# Minibinder variants against a Pseudomonas CdiA-CT RNase A domain-containing protein

Target sequence: MVKPNGKLSSPTHPLEKHGSDASDGYLEDRVQNELINSKRTGSRIAFNDRAQVEDAIAKTFLIKVQDLNSWLASSPLAGMTKAFLADPGLGNSGRGFEVLTTGGQISKIVRPMPNVNLVLKSDGKRSYMIHTAHPEF

Starting binder sequence: QEFYDLITAISRLLVRPDDFSPEERKRMMKEIFDRARELERRGRLSENLKELVDYLEAQFVRRQ

Here is the predicted structure of the unmutated complex.
């Protein structure tokens, strides 16, 4: 569950990890640290800018309203999440860095991420909150 | 913060309008439209968010 200070939890706000405010340097450092400290490949991705984040989320709700209604009608238990993947029509929703092999170099992601994955969390009362959102290939 | 509160209010009313009394729905709609106009005045109302608000308005009219 996520709330800002008094409404949604502030430390876990979805935009802190995948939002447009994350710098390229921050994303690259996270990939580097995971490779060095955990010997793992991976990627770190954020939305391109705040206007695109808001536009993408709004479009995702438009596209997925019927699926959301169906999910809530199933009476999901408190804390259950559901992912809603949609193409908001931005062409490329995100930016980021990746390393594909443990011996490889970190590189900027150049493949387009046309999709957005919107994850909602049930409150147990046939309503929800936004848990997280991120760009997706 | 304004965006997340607005989008949540829109989606709750759009998806499950019958969870709210008629008086609550009218108040929520007014608040949503007022917030959308304020965002538009500040250049913060994206095209898709405007489309979502328009969709909600159309649904609300049909249910009355």
């Amino acid at each position: 569950m996520v709330k800002p200070n008094g409404k949604l939890s502030s430390p876990t706000h979805p935009l802190e990890k995948h939002g447009s405010d994350a710098s390229d340097g921050y994303l690259e450092d996270r990939v580097q640290n995971e490779l060095i400290n955990s010997k793992r490949t991976g990627s770190r991705i954020a939305f391109n800018d705040r206007a695109q984040v808001e536009d993408a989320i709004a479009k995702t709700f438009l596209i997925k309203v019927q699926d959301l209604n169906s999910w809530l009608a199933s009476s999901p238990l408190a804390g259950m999440t559901k992912a809603f993947l949609a193409d908001p029509g931005l062409g490329n929703s995100g930016r980021g860095f990746e390393v594909l092999t443990t011996g490889g170099q970190i590189s900027k992601i150049v493949r387009p991420m046309p999709n957005v994955n919107l994850v909602l969390k049930s409150d147990g009362k046939r309503s929800y909150m936004i848990h997280t959102a991120h760009p997706e290939f | 913060q304004e965006f997340y509160d607005l989008i949540t209010a829109i989606s709750r009313l759009l998806v499950r309008p019958d969870d709210f009394s008629p008086e609550e729905r009218k108040r929520m709609m007014k608040e949503i439209f007022d917030r959308a106009r304020e965002l538009e005045r500040r250049g913060r109302l994206s095209e898709n968010l405007k489309e979502l608000v328009d969709y909600l308005e159309a649904q609300f009219v049909r249910r009355q």

All structures here are computed, and the effect of each sequence change is inferred from those predictions rather than measured.

## 1. Positions 7, 15, 47 and 52

The first variant combines p.Ile7Lys, p.Val15Ile, p.Glu47Pro and p.Leu52Ile. In binder helix 1, Ile7 rests on target Ala58 and Phe61, and Val15 on target Leu68 and Asn69. In helix 3, Glu47 grazes target Asp55, and Leu52 meets target Ala58 and Leu62.

Placed in the baseline (the best design so far, here the start), the set seems highly unfavorable to predicted binding. No reliable pose emerges. Lysine on a nonpolar patch is a plausible cause, though not isolated.

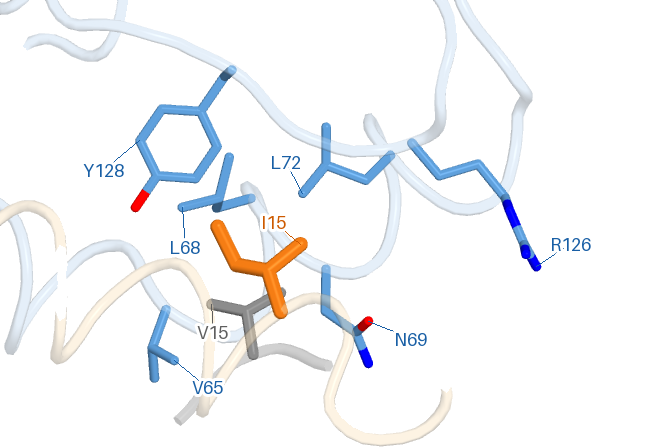
p.Val15Ile overlaid on the earlier pose near target Leu68 and Asn69, with the old side chain gray, the new one orange and target residues blue. Dashes in these pictures mark polar contacts in a single prediction; the description keeps to bonds found in a majority of the models.

## 2. Positions 1, 3, 16 and 47

This variant carries p.Gln1Glu, p.Phe3Tyr, p.Arg16Gln and p.Glu47Asp. Binder Gln1 has no lasting contact, Phe3 lies against target Glu54 and Ile57, loop residue Arg16 against target Leu72 and Arg126, and Glu47 skims target Asp55.

Together they shift predicted binding unfavorably. The placement becomes uncertain, and no single replacement can be blamed.

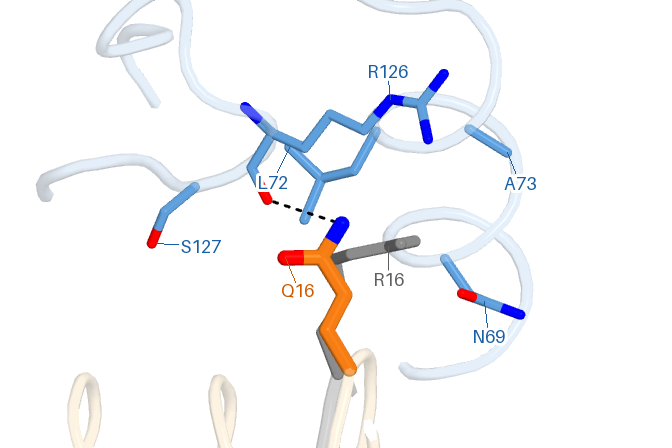
p.Arg16Gln with target Leu72 and Arg126.

## 3. Position 14

p.Leu14Phe enlarges a helix 1 residue that touches target Val65.

Relative to the baseline, it probably binds worse in the model. No dependable pose results; the rigid ring may be too bulky here.

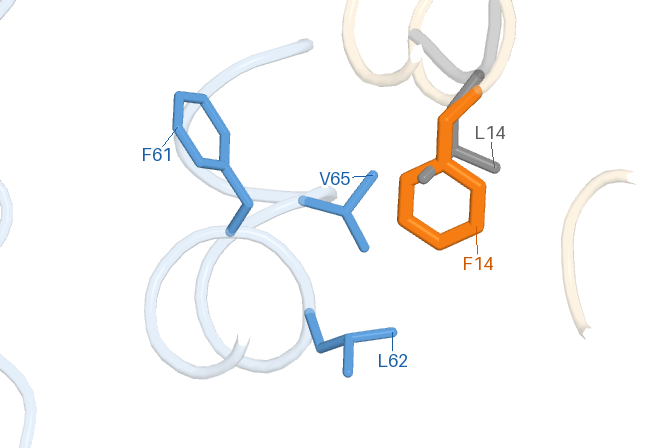
p.Leu14Phe with target Phe61, Leu62 and Val65.

## 4. Position 3

p.Phe3His changes the helix 1 ring that covers target Glu54 and Ile57.

The replacement seems unfavorable to predicted binding, and the pose is unresolved. A smaller, more polar ring probably suits the isoleucine less well.

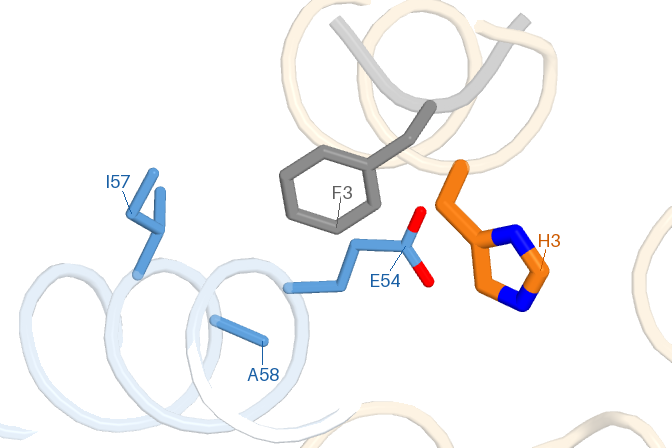
p.Phe3His with target Glu54 and Ile57.

## 5. Position 16

p.Arg16Leu replaces the binder arginine that leans on target Leu72 and sits close to the like charge of target Arg126.

It leaves predicted binding about where it was, so the baseline stands. Leu16 keeps only Arg126, while binder Val15 picks up Leu72. Removing the repulsion is apparently not enough.

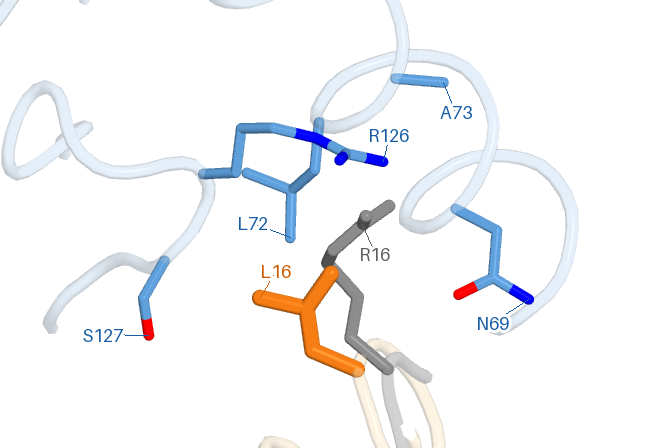
p.Arg16Leu with target Leu72 and Arg126.

## 6. Position 16

p.Arg16Met puts a flexible, neutral chain at the same spot by target Leu72 and Arg126.

This variant is expected to bind much like the baseline and is not kept. Met16 also holds only Arg126, and binder Tyr4 loses target Ile57. Lost packing may offset any relief from charge repulsion.

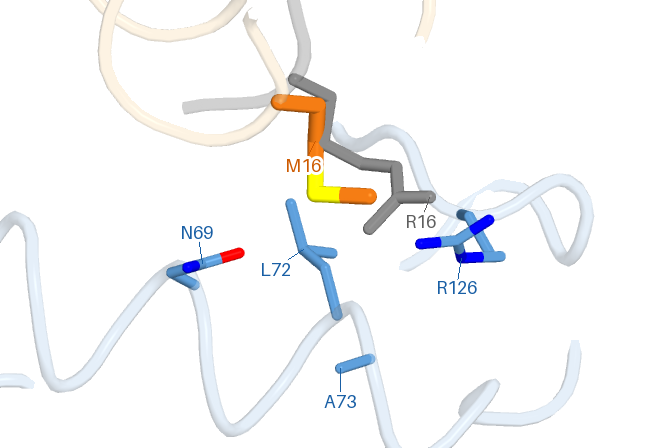
p.Arg16Met with target Leu72 and Arg126.

## 7. Positions 5, 19 and 51

The replacements are p.Asp5Leu, p.Asp19Gly and p.Glu51Ser. Binder Asp5 has no stable partner, loop residue Asp19 brushes target Arg126, and Glu51 in helix 3 forms a salt bridge with target Lys59 and touches Leu62.

The trio seems unfavorable to predicted binding and yields no trustworthy pose. Removing acids near basic target residues may contribute.

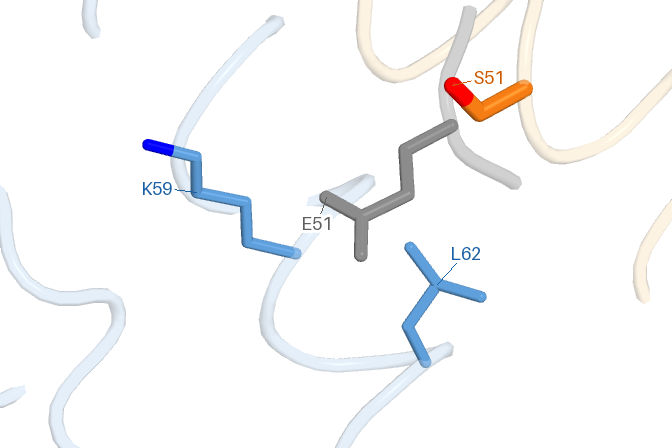
p.Glu51Ser with target Lys59 and Leu62.

## 8. Position 16

p.Arg16Phe swaps the binder arginine beside target Leu72 and Arg126 for an aromatic ring.

It shifts predicted binding favorably and becomes the baseline. Phe16 keeps both contacts and adds target Ala73. Binder Ser11 now packs against target Tyr128, and Val15 gains a backbone hydrogen bond to target Asn69, though Arg12 loses its bond to target Ser127. The ring probably removes the repulsion while covering surface that leucine and methionine miss.

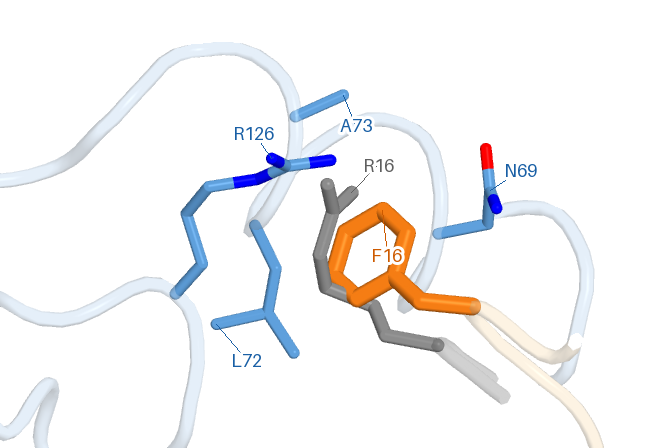
p.Arg16Phe with target Leu72, Ala73 and Arg126.

## 9. Positions 7, 8 and 19

This variant joins p.Ile7Val, p.Thr8Ala and p.Asp19Glu. Binder Ile7 sits on target Ala58 and Phe61, while Thr8 and Asp19 only graze target Tyr128 and Arg126, respectively.

Relative to the baseline, it is predicted to bind worse. Val7 retains only Phe61, Ala8 meets target Leu8, and Glu19 brushes target Met1 and Arg126. Binder Tyr55 gains target Val65, but the new Phe16–Ala73 and Val15–Asn69 interactions disappear. Shorter side chains may unsettle helix 1.

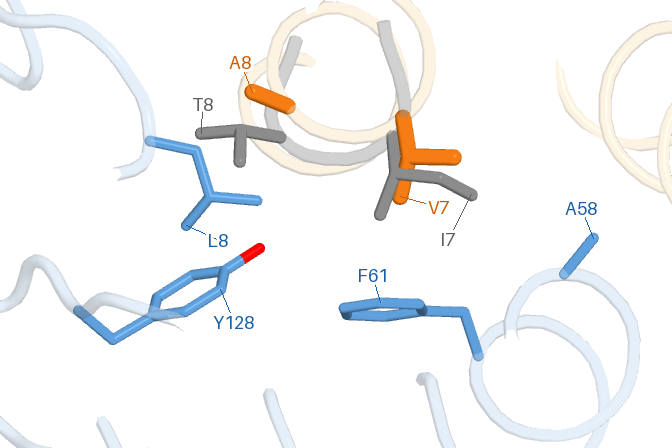
p.Ile7Val and p.Thr8Ala with target Leu8, Ala58, Phe61 and Tyr128.

## 10. Position 12

p.Arg12Val shortens a helix 1 residue that now makes only slight contact with target Ser127.

In this baseline it seems strongly unfavorable to predicted binding, with no settled pose. Such a slight contact does not explain the drop.

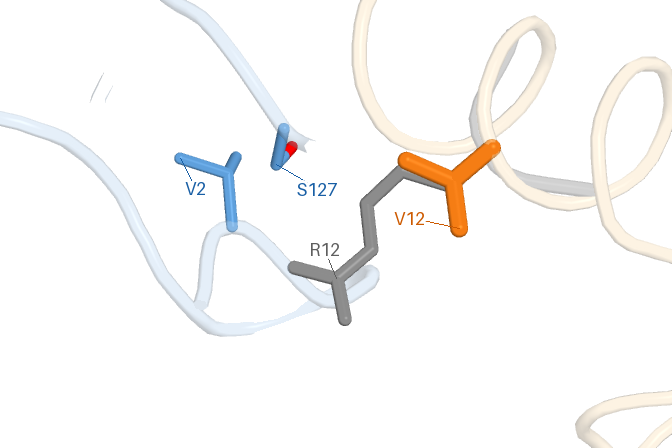
p.Arg12Val with target Val2 and Ser127.

## 11. Position 49

p.Leu49Arg changes a helix 3 residue resting on target Ala58.

It shifts predicted binding sharply for the worse, leaving the placement uncertain. A long, charged chain probably fits poorly in this nonpolar spot.

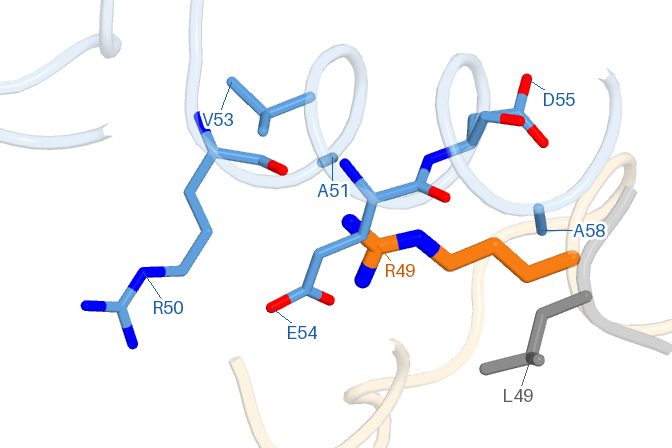
p.Leu49Arg overlaid on the earlier pose near target Glu54, Asp55 and Ala58.

## 12. Positions 11, 12, 47 and 51

The variant combines p.Ser11Thr, p.Arg12Val, p.Glu47Pro and p.Glu51Arg. Binder Ser11 touches target Phe61 and Tyr128, hydrogen bonding to the latter. Arg12 and Glu47 skim target Ser127 and Asp55, respectively, and Glu51 pairs with target Lys59 and touches Leu62.

It is predicted to bind better and becomes the baseline. Thr11 keeps the hydrogen bond and adds target Leu68, plausibly through its extra methyl group. Val12, Pro47 and Arg51 make only light contacts, and the Lys59 salt bridge goes. Binder Ile7, Thr8 and Asn48 gain packing, while Leu49 loses target Ala58 and Asn48 loses one bond to target Asp55. Credit cannot be assigned, but Val12, costly alone, is tolerated in this company.

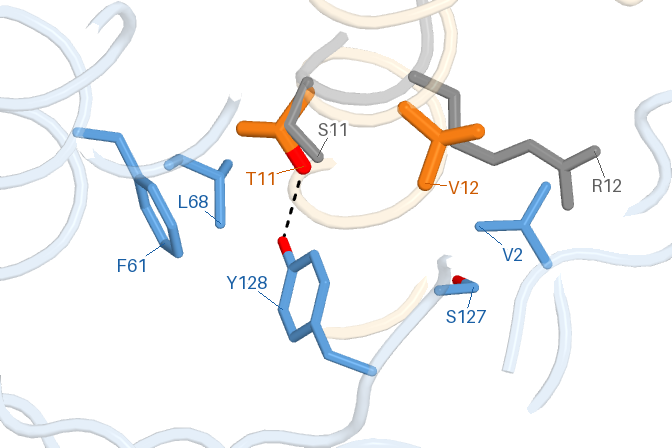
p.Ser11Thr and p.Arg12Val with target Phe61, Leu68, Ser127 and Tyr128.

## 13. Position 19

p.Asp19Glu lengthens a binder loop residue that now forms a salt bridge with target Arg126.

It seems favorable to predicted binding and is carried forward. The bridge persists and no new contact explains the gain. Extra reach may ease the pairing in this baseline, although Glu19 made no bridge in variant 9.

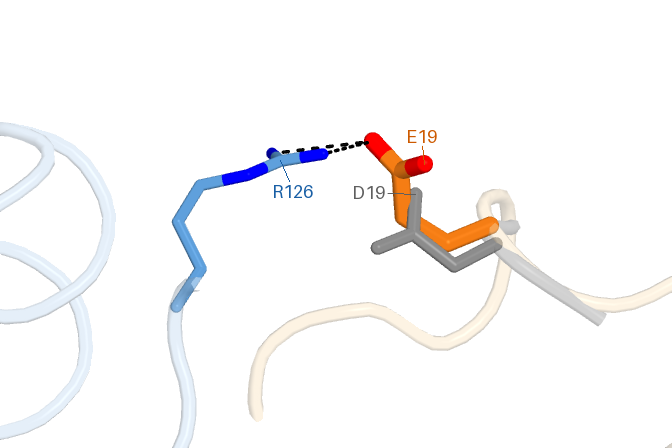
p.Asp19Glu with target Arg126.

## 14. Positions 4, 46 and 47

The replacements are p.Tyr4His, p.Ser46Asp and p.Pro47Leu. Binder Tyr4 lies on target Ile130, loop residue Ser46 hydrogen bonds to target Asp55, and Pro47 grazes that same aspartate.

They shift predicted binding very unfavorably, and no reliable pose forms. Asp46 would trade a hydrogen bond donor for a like charge, a likely but unisolated cause.

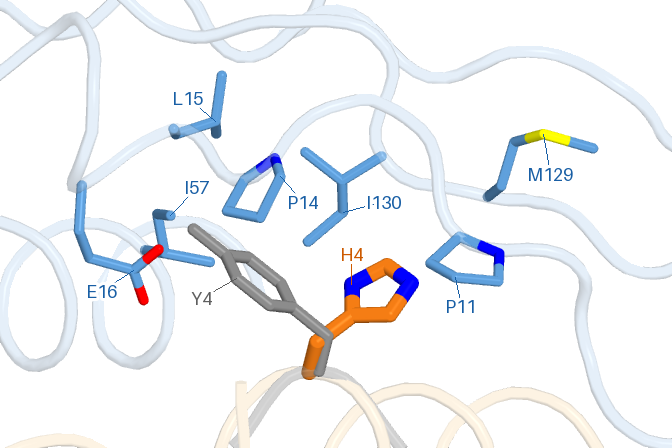
p.Tyr4His overlaid on the earlier pose near target Leu15, Ile57 and Ile130.

## 15. Positions 5, 11, 46 and 52

This variant carries p.Asp5Leu, p.Thr11Trp, p.Ser46Arg and p.Leu52Met. Binder Asp5 lacks a steady contact, Thr11 nestles against target Phe61 and Leu68 while bonding to Tyr128, Ser46 bonds to target Asp55, and Leu52 touches target Leu62.

Relative to the baseline, it is expected to bind far worse, and its pose is undetermined. Large side chains replacing two small hydroxyl residues may crowd the interface.

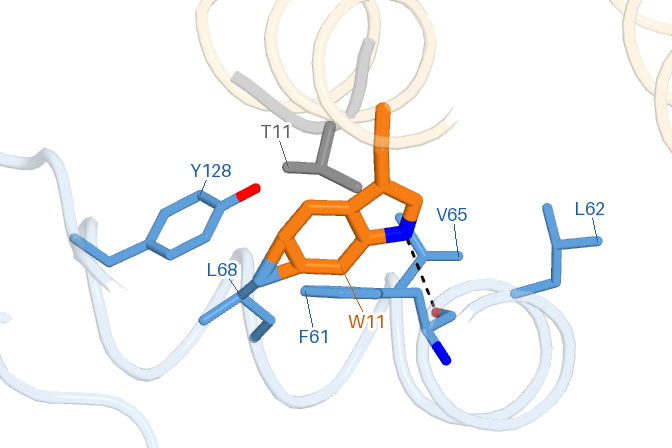
p.Thr11Trp with target Phe61, Leu68 and Tyr128.

## 16. Position 8

p.Thr8Ala trims a helix 1 residue that now packs against target Tyr128.

Alone, it seems unfavorable to predicted binding. Ala8 meets target Lys7 and Leu8 instead. Binder Leu49 and Tyr55 gain contacts, but Ile7, Thr11 and Phe16 lose target Ile57, Leu68 and Ala73, respectively. Helix 1 may sit differently in this background.

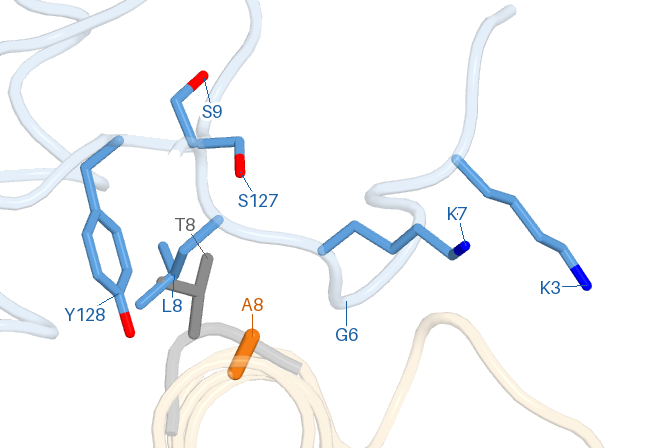
p.Thr8Ala with target Lys7, Leu8 and Tyr128.

## 17. Positions 4, 8 and 55

The variant joins p.Tyr4Ala, p.Thr8Ala and p.Tyr55Arg. Binder Tyr4 rests on target Ile130 and Thr8 on target Tyr128, while Tyr55 in helix 3 skims target Leu62 and Val65.

The set shifts predicted binding favorably and becomes the baseline. Ala4 and Arg55 touch their old partners lightly, and Ala8 stays on Tyr128. Binder Ala9 and Arg35 gain target Leu8, Asn48 gains target Leu62, and Leu14 loses target Val65. Removing tyrosine bulk may let the helices settle so that Ala8 fits, but neither tyrosine replacement is tested alone.

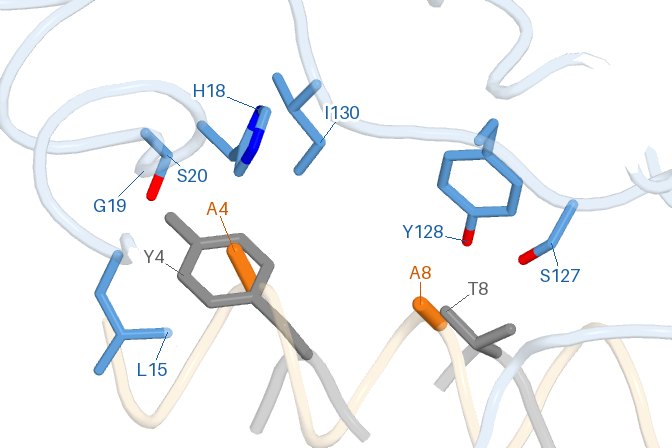
p.Tyr4Ala and p.Thr8Ala with target Tyr128 and Ile130.

## 18. Positions 5, 6, 31 and 48

The replacements are p.Asp5Trp, p.Leu6Tyr, p.Glu31Phe and p.Asn48Arg. Binder Asp5 and Leu6 graze target Leu8, against which Glu31 of helix 2 packs. Asn48 hydrogen bonds to target Asp55 through side chain and backbone, and touches Ala58, Lys59 and Leu62.

The variant is predicted to bind far worse than the baseline, with no credible pose. Three added rings near Leu8, or the disrupted asparagine network, could be responsible.

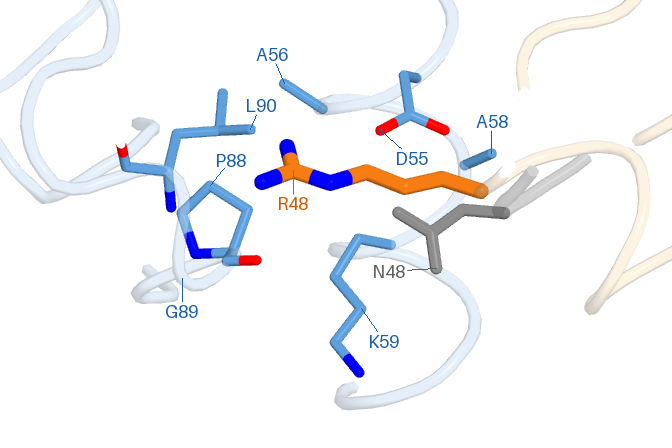
p.Asn48Arg overlaid on the earlier pose near target Asp55, Ala58 and Lys59.

## What the predictions favor

The best design is variant 17, which also carries the replacements from variants 8, 12 and 13. It is predicted to bind far better than the start, with a confidently modelled interface.

Final binder sequence: QEFADLIAAITVLLVFPDEFSPEERKRMMKEIFDRARELERRGRLSPNLKRLVDRLEAQFVRRQ

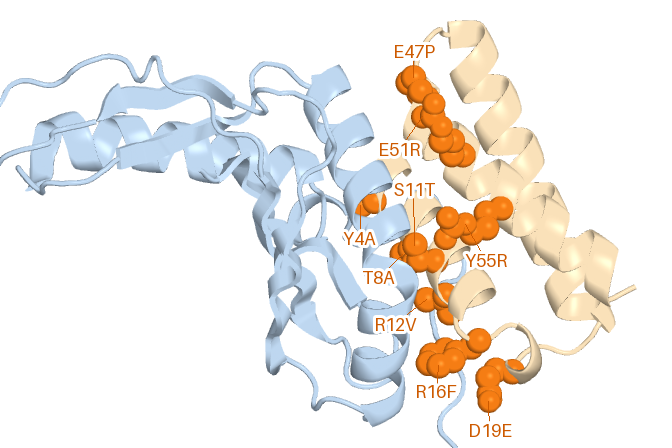
The final complex, with the target pale blue, the binder pale orange and side chains that differ from the start as orange spheres.

The predictions favor nonpolar binder residues along the target's helical face: Phe3, Ile7, Val15 and Leu52 cover target Ile57, Ala58, Phe61, Leu62 and Leu68. Position 11 suits a small hydroxyl side chain that bonds to target Tyr128. Around target Arg126, they favor an aromatic ring at binder 16, reaching Leu72 and Ala73, and glutamate at 19. The target's acidic Glu54 and Asp55 are met by binder Arg44, Ser46 and Asn48, while binder helix 2 rests on the target loop at Gly6 and Leu8.

The predictions disfavor histidine at binder 3, phenylalanine at 14 and arginine at 49. Variants altering 46 or 48 also fare badly, though always with other replacements. Val12 and Ala8 are best treated as parts of their combinations, since each weakens predicted binding alone.